Mutational analysis of an antibody Fv designed against Hydrogenobaculum Hfq

The target was Hfq, a bacterial RNA-binding protein, from an unclassified Hydrogenobaculum. The binder was an antibody Fv, made up of a heavy and a light variable domain. All structures and effects reported here were computed, and no outcome was measured in an assay.

Target sequence: MTENLQDKILEDAKEKGIEVVIYLTRGNRIVGKVLDQDKYTVLLKSESGTNLIYKHAISTVVIEEASEN

Starting design: VH: QVQLVESGGGVAQPGRSLRLSCAASGFNSSSYELHWVRQAPGKGLEWVAGIAPDGSHKYYTDSVKGRFTISRDNSRSTLYLDINSLRAEDTAVYYCARMRFKSLTRYLDLWGLGTLVTVSS VL: DIQVTQSPSSLSAFVGDRVTITCRASQGILRALNWYQQKPGRAPKLLISSASTLQRGVPSRFTASGSGTHFTLTISSLQPEDFATYYCQQFTNNSPSAFGGGTKVDIK

Folding the sequences together gives this model.
């Protein structure tokens, strides 16, 4: 029942239209916008197109601070 | 004032080791991916290494893999580059830089003034 | 891995001239191409991100365009403070970053 922090961060990024960097457990990283998510996956728009990413493959989700520039 | 300040450069002999530091101030450096870029005297820029905000992922150019280690101490707002088995071709000014991202792309928006490493035989 | 090449490697121009610098990528990089200016003894300064996006404080005489493999930086009316070396950088998600070899712009 309790919503986890990963789901909250991703949903907030989707709702606010904020870009994220997703670091994958295999060492790659992707800059993108969260289009949608479900229990197991995140749909991410990146420079190369739309990616379906399984949440178990995510190491870190980064959102920039709301500072100048 | 938002800035990056490198230190630890100097003259070293081939085969020795050196640690470079980059102190960040005026912003929350722990929120940013940080990078090292070097420039040999009279030459162009060469990307060297990058590190994720939490230190979980490290990236290196091929020519330095196995010899260089990038690391960070977020409690001290400091980025490091450990350069082992120094070679003459490592002679360069080493810059640290902050990565930002927007429009689905990445770029280096803040740079330090650099620290010079000279490797002489 | 993805290389970028700049042309020309150097040029000389008068104040007021229009200059154009070209950067070509070895593979398609969409818009993942940045431009930097570096004056002697100084750190690089970001001018353009995402192929064409001008950074805050950069004069409007600087413009850039391109996508895929062919990119240009243009200075419409060269000023004394624009004499510097210019670098392009590819910074794609799936490749190590790489800089072009640089273009030195000298006063004539």
């Amino acid at each position: 029942m309790t919503e986890n922090l990963q789901d909250k961060i991703l949903e907030d990024a989707k709702e606010k239209g904020i870009e994220v960097v997703i670091y994958l457990t295999r060492g790659n990283r992707i800059v993108g916008k969260v289009l949608d998510q479900d229990k197991y996956t995140v749909l991410l728009k990146s420079e190369s197109g739309t990616n379906l990413i399984y949440k178990h493959a995510i190491s870190t989700v980064v959102i920039e601070e709301a500072s100048e520039n | 004032q938002v800035q990056l300040v490198e230190s630890g450069g100097g003259v070293a002999q081939p085969g020795r080791s050196l640690r470079l530091s980059c102190a960040a101030s005026g912003f929350n450096s722990s929120s940013y991916e940080l990078h090292w870029v070097r420039q040999a005297p009279g030459k162009g820029l060469e990307w060297v290494a990058g590190i994720a905000p939490d230190g979980s992922h490290k990236y290196y150019t091929d020519s330095v893999k196995g010899r260089f280690t990038i690391s960070r101490d977020n409690s001290r707002s400091t980025l490091y580059l450990d350069i082992n088995s120094l070679r003459a071709e490592d002679t360069a000014v080493y810059y640290c830089a902050r990565m930002r991202f927007k429009s689905l792309t990445r770029y280096l928006d803040l740079w330090g003034l650099g620290t010079l490493v000279t490797v002489s035989s | 891995d993805i290389q970028v090449t700049q042309s020309p490697s150097s040029l000389s121009a008068f104040v007021g001239d229009r200059v154009t610098i070209t950067c070509r990528a070895s593979q398609g990089i969409l818009r993942a191409l940045n431009w930097y200016q570096q004056k002697p003894g100084r750190a690089p300064k970001l001018l353009i991100s995402s192929a064409s996006t001008l950074q805050r404080g950069v004069p409007s005489r600087f413009t850039a365009s391109g996508s895929g493999t062919h990119f240009t930086l243009t200075i419409s009316s060269l000023q004394p403070e624009d004499f510097a070396t210019y670098y392009c950088q590819q910074f794609t998600n799936n490749s190590p970053s790489a800089f072009g070899g640089g273009t030195k712009v000298d006063i004539k």

The site lay on a set of strands and their adjoining loops. The strands presented the nonpolar side chains of V20, V21, V31 and V62, together with Y23, T60 and the positively charged R29. The loops supplied the acidic residues E19, E47, E64 and E65. Binder residues carry the prefix H: for the heavy chain or L: for the light chain, and residues without a prefix belong to the target. Numbering runs sequentially along each chain and follows no antibody scheme.

In the starting model, CDR-H1 reached Y23, R29 and E65, while CDR-H2 lay against Y23 and its neighbours. CDR-H3 stretched from E64 across the valines to E19 and E47, and CDR-L1 met the loop bearing E47 and S48. Each design below carried a single mutation and was compared with the baseline, meaning the best design up to that point.

Design 1. The predicted effect of L:L30E on binding was neutral. In CDR-L1, the leucine had rested against E47 and S48, whereas the glutamate only grazed E47. H:S31 also lost its packing against E65. Giving up a nonpolar contact and placing an acid near E47 might have been expected to carry a cost. That none appeared suggested that the leucine contributed little. The starting design remained the baseline.

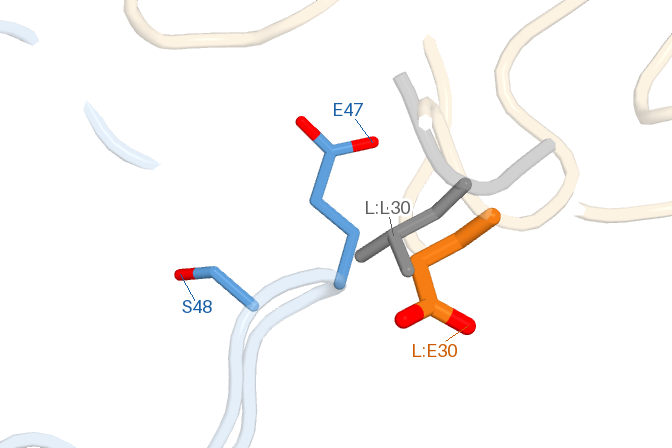
L:L30E near target residues E47 and S48, with the old side chain in gray, the new one in orange and the target's residues in blue. These views use one predicted model apiece and draw its polar contacts as dashes; a bond that most other predictions lack is treated as absent in the text.

Design 2. With H:L104S, the modelled association of the binder with the target seemed to deteriorate. This CDR-H3 leucine had packed against E19, G32, S46 and E47, with its backbone hydrogen-bonded to E19. Serine kept that bond and added a side-chain bond to E19, but it lost the packing. The hydrogen bonds from H:N28 and H:S31 to E65 also disappeared. An extra polar bond apparently could not replace the surface covered by a larger side chain, and the mutation was discarded.

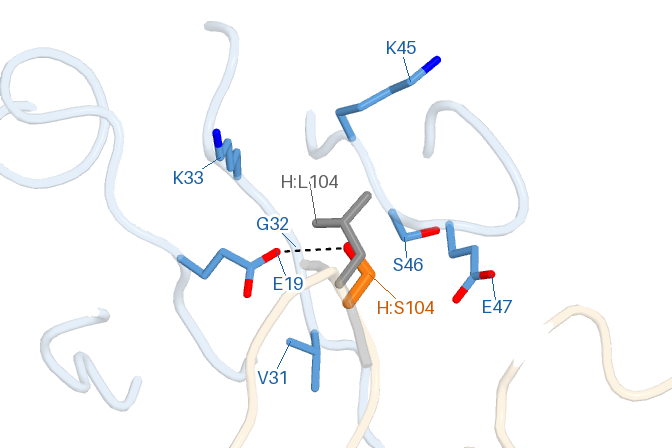
H:L104S among target residues E19, V31, G32, K33, K45, S46 and E47.

Design 3. Against the target, the H:R106F variant was predicted to perform better than the baseline. The CDR-H3 arginine had touched V31 but held its positive charge close to that of R29. Phenylalanine removed this pairing and lay against V21, R29 and V31. New contacts also formed between H:F101 and I63, and from L:N93 to R29 and I30. An aromatic ring suits such a patch because it can cover both valines and the long side chain of an arginine. Charge relief and added packing could both have contributed, and this design became the baseline.

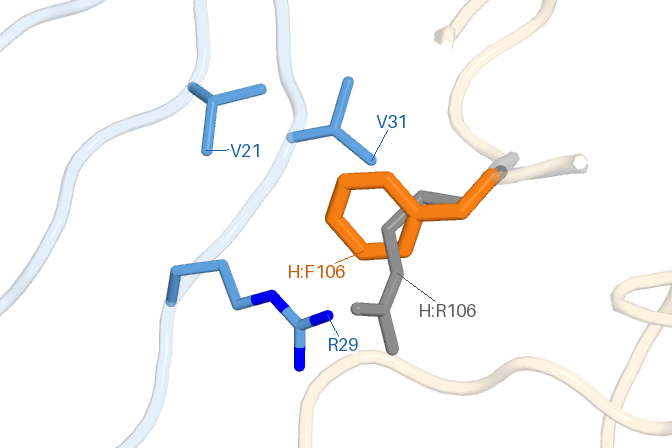
H:R106F beside target residues V21, R29 and V31.

Design 4. The computed effect of H:F106Q on binding was negative. Glutamine made only marginal contact with V31, giving up the ring's coverage of the patch. H:Y59 also lost its packing against R29, and H:F101 lost its contact with I63. Since glutamine is uncharged too, the result implied that the phenylalanine offered more than the absence of a repulsive charge, most likely its nonpolar surface. H:F106 was retained.

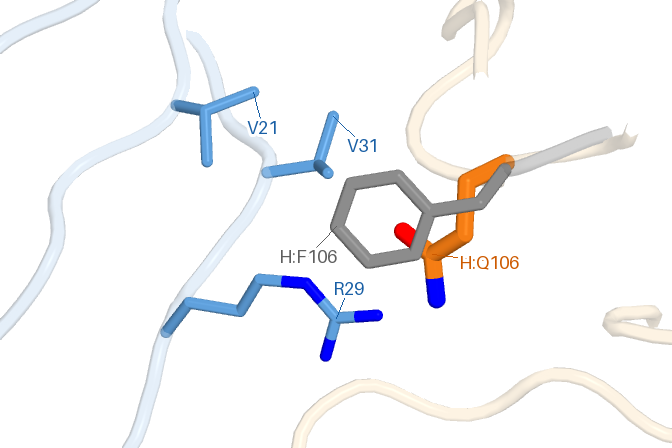
H:F106Q beside target residues V21, R29 and V31.

Design 5. With H:H35R, the association seemed to weaken in the model. The histidine, in CDR-H1, had only brushed R29, and the longer arginine brought a positive charge close to that residue. Contacts between L:N93 and R29 and between H:Y32 and E64 were lost as well. Repulsion was the likeliest explanation, since the mutation recreated the kind of pairing that had been removed at H:106. The baseline was unchanged.

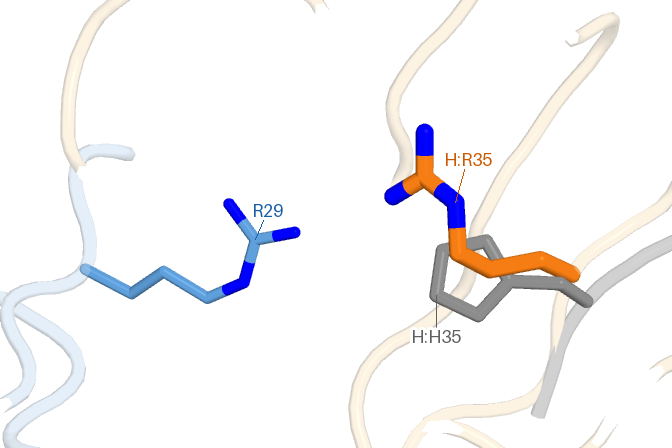
H:H35R next to target residue R29.

Design 6. The H:L104N variant was predicted to bind less well than the baseline. Asparagine preserved the backbone bond to E19, still lay against S46 and E47, and added a hydrogen bond to the E47 backbone. However, it no longer packed against E19 or G32. H:F101 gained a contact with V62, but the light chain lost its links from L:L30 to S48, L:R31 to E47 and L:N93 to R29. As with serine, a new hydrogen bond did not seem to offset reduced coverage, so the leucine stayed.

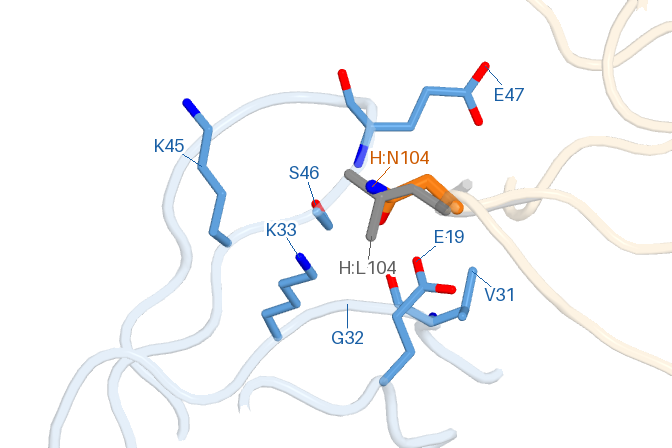
H:L104N among target residues E19, V31, G32, K33, K45, S46 and E47.

Design 7. The predicted effect of H:L104Y on binding was neutral. Tyrosine kept the backbone bond to E19 and the leucine's contacts with G32, S46 and E47. It traded packing against E19 for contacts with K33 and K45. The position therefore appeared to accept a large side chain of a different shape, provided that it covered a comparable stretch of the target. The longer reach brought no clear gain, and the mutation was not carried forward.

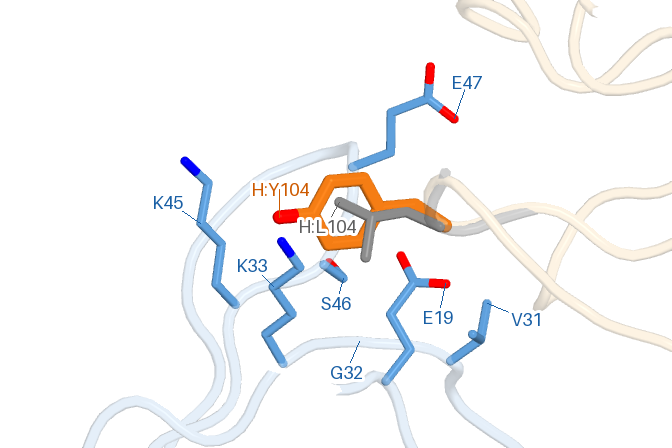
H:L104Y among target residues E19, V31, G32, K33, K45, S46 and E47.

Design 8. With L:R31K, the modelled association seemed to hold. The CDR-L1 arginine had leaned against E47 and hydrogen-bonded to it through its backbone, whereas the lysine made no persistent contact with the target. H:F101 meanwhile exchanged a contact with I63 for one with V62. The interactions at L:31 thus looked dispensable, although this conservative substitution did not test the need for a positive charge. The baseline kept its arginine.

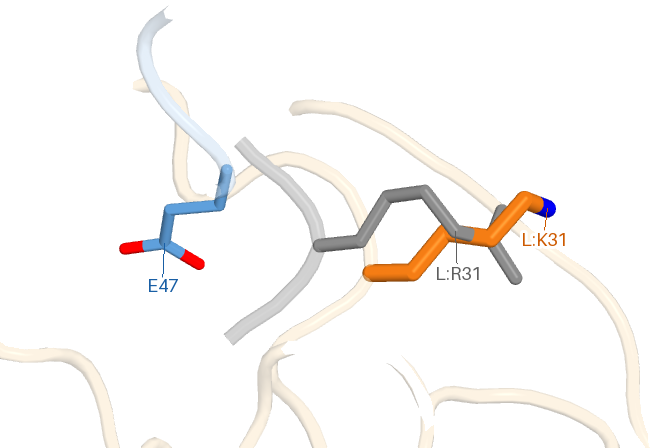
L:R31K near target residue E47.

Design 9. Against the target, the L:A32S variant outperformed the baseline in the prediction. The alanine, also in CDR-L1, had scarcely reached E47, and the serine formed a hydrogen bond with it. The only loss elsewhere was the packing of H:Y32 against E64. A hydroxyl group is a good partner for a glutamate and adds little bulk, so the gain probably came from turning a marginal contact with E47 into a definite one. This design, which also carried H:R106F, became the baseline.

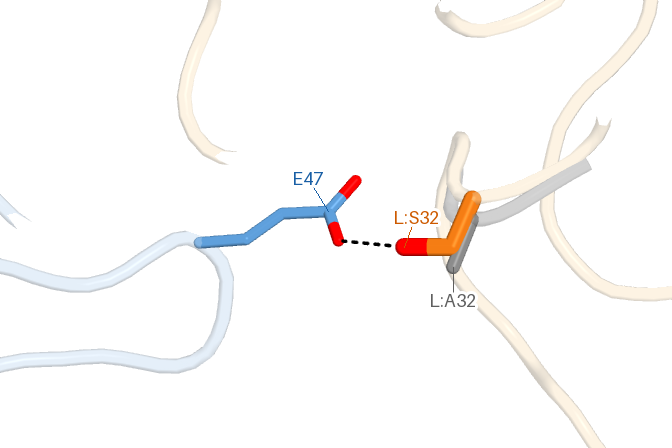
L:A32S next to target residue E47.

Design 10. The computed effect of L:S32Y on binding was neutral. Tyrosine replaced the serine's hydrogen bond to E47 with packing against the same residue. The neighbouring L:R31 exchanged its backbone bond to E47 for a salt bridge and side-chain contact. Around N28, a hydrogen bond from L:N94 appeared, while contacts from H:Y59 and L:N93 were lost. These changes seemed to balance, which suggested that E47 could be engaged in more than one way. L:S32 was retained.

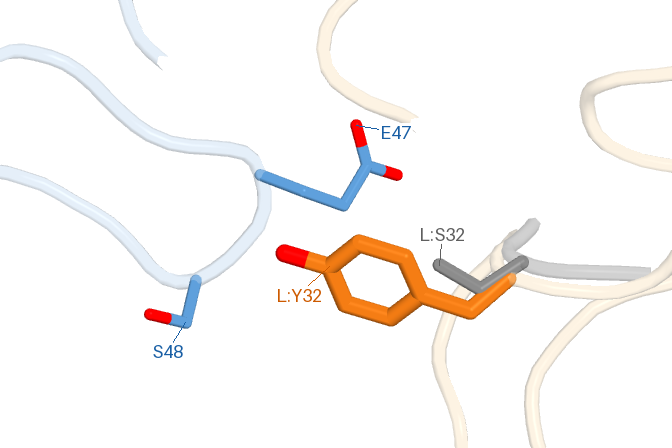
L:S32Y beside target residues E47 and S48.

Design 11. With H:Y32H, the predicted association appeared unchanged. This CDR-H1 tyrosine had made only glancing contact with E64 and E65, and the histidine just skirted E64. Neither ring engaged the acidic loop closely, which probably explained why the exchange mattered so little. The mutation was not adopted.

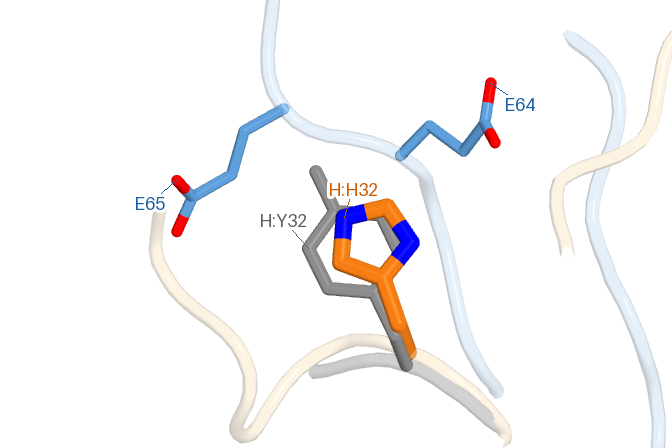
H:Y32H near target residues E64 and E65.

Design 12. The H:E33I variant was predicted to perform far worse than the baseline. The glutamate, in CDR-H1, had formed a hydrogen bond with Y23 and a salt bridge with R29, and isoleucine can make neither. The mutant could not be placed on the target with confidence, so no new contacts could be assigned. The result was consistent with H:E33 anchoring the complex, although it did not separate the contributions of the two bonds. The glutamate was kept.

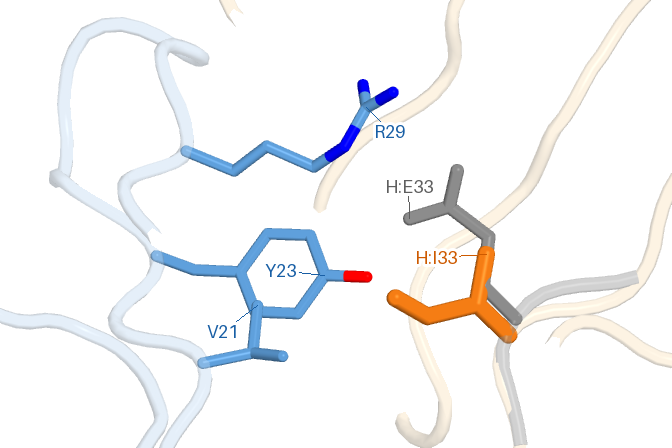
H:E33I with target residues V21, Y23 and R29.

Design 13. The modelled effect of H:P53I on binding was negative. In CDR-H2, the proline had sat against Y23 and V62. Isoleucine kept the V62 contact but touched T60 in place of Y23, and H:H57 gained a hydrogen bond to the G27 backbone. Losing the fit against the Y23 ring may have caused the decline. Proline also restricts the backbone, so a less well organised loop was another possibility. The baseline did not change.

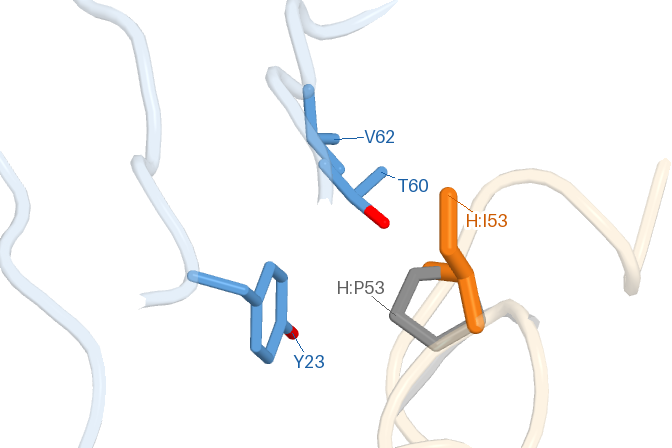
H:P53I beside target residues Y23, T60 and V62.

Design 14. With H:L104G, the computed association seemed to deteriorate sharply. Glycine retained the backbone bond to E19 but none of the leucine's packing against E19, G32, S46 and E47. L:N93 also lost its contacts with I30 and V31, and H:Y59 no longer packed against N28. Every variant at H:104 had kept the backbone bond, so their differences pointed to side-chain coverage, with the flexibility of glycine perhaps adding to the cost here. The mutation was discarded.

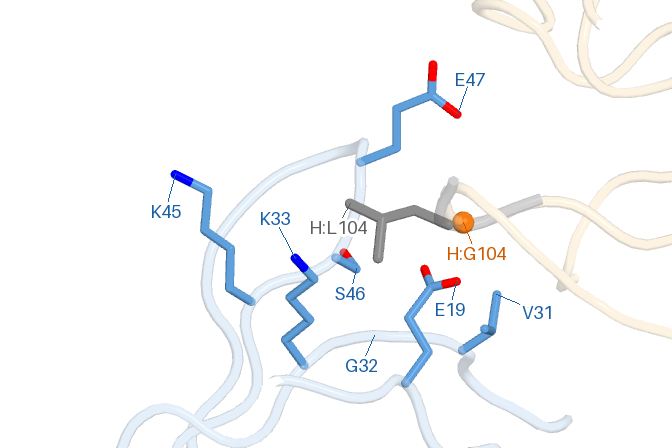
H:L104G among target residues E19, V31, G32, K33, K45, S46 and E47.

Design 15. Against the target, the H:S56D variant was predicted to perform on par with the baseline. The CDR-H2 serine had lain at the very edge of contact with S59 and T60, and the aspartate formed no lasting interaction. The added charge presumably faced solvent, where it neither helped nor hindered. The serine remained in place.

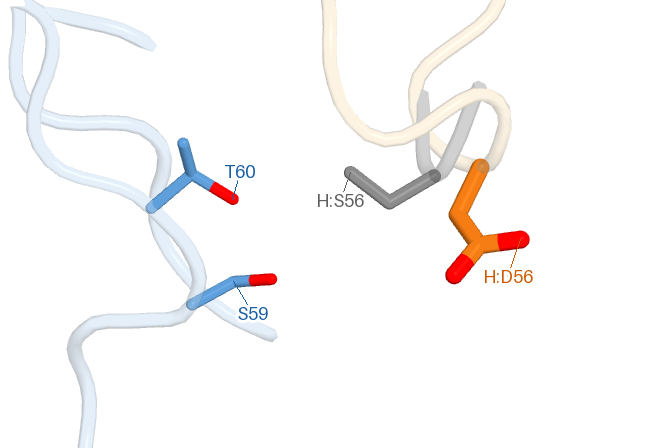
H:S56D near target residues S59 and T60.

Design 16. The predicted effect of H:F101Y on binding was neutral. This CDR-H3 phenylalanine had packed against E19, V20, V21, V31 and E64, with its backbone hydrogen-bonded to E64. Tyrosine kept the packing except at V20, and its hydrogen bond went to the backbone of E64. Elsewhere, H:H57 and H:Y59 gained contacts with G27 and H:Y32 with E64, while H:Y59 and L:N93 lost contacts with N28. Either ring appeared to cover the valines adequately, and the mutation was not carried forward.

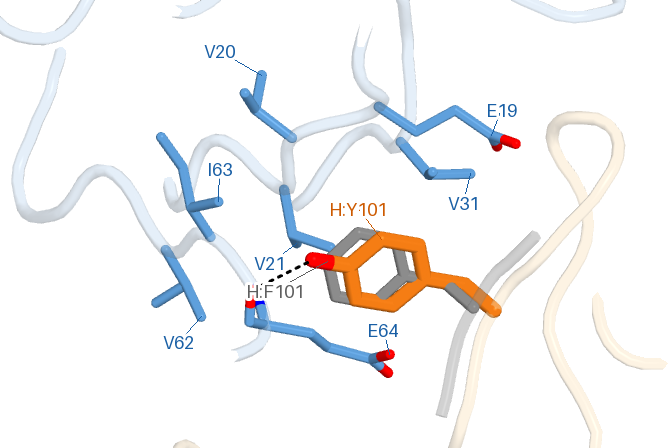
H:F101Y among target residues E19, V20, V21, V31, V62, I63 and E64.

The best design overall was design 9, which combined H:R106F with L:A32S. It was predicted to bind far better than the starting design, and its interface was modelled with confidence.

Final design: VH: QVQLVESGGGVAQPGRSLRLSCAASGFNSSSYELHWVRQAPGKGLEWVAGIAPDGSHKYYTDSVKGRFTISRDNSRSTLYLDINSLRAEDTAVYYCARMRFKSLTFYLDLWGLGTLVTVSS VL: DIQVTQSPSSLSAFVGDRVTITCRASQGILRSLNWYQQKPGRAPKLLISSASTLQRGVPSRFTASGSGTHFTLTISSLQPEDFATYYCQQFTNNSPSAFGGGTKVDIK

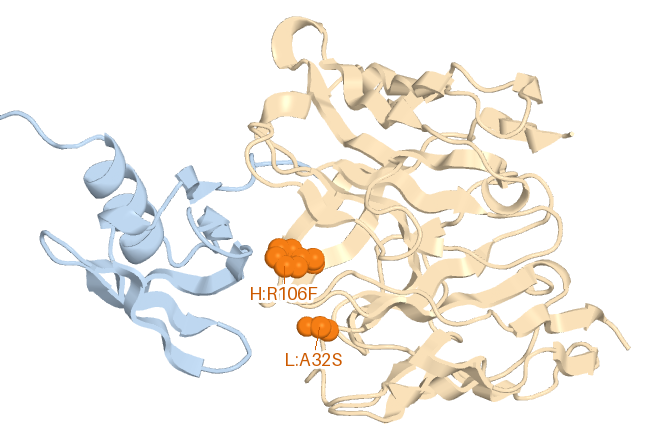
The whole final complex, with the target in pale blue, the binder in pale orange and the side chains that differ from the start as orange spheres.

Taken together, the predictions favored a binder that covered the target's exposed valines and complemented R29. Aromatic rings at H:101 and H:106 served the patch around V21 and V31, with phenylalanine or tyrosine accepted at H:101. An acidic side chain at H:33 paired with R29 and Y23, and proline at H:53 fitted against Y23 and V62. H:104 needed a large side chain, leucine or tyrosine, over G32, S46 and E47. At L:32, the predictions favored a residue that reached E47, with serine and tyrosine comparable. The final model also held a salt bridge from H:R100 to E64 and hydrogen bonds from H:N28 and H:S31 to E65, although those positions were not varied.

The predictions disfavored positive charge near R29, loss of the glutamate at H:33, and the exchange of broad packing at H:104 or H:106 for a smaller polar side chain or, at H:104, glycine. The substitutions tried at L:30, L:31, H:32 and H:56 made little difference, so these positions appeared to offer the most freedom.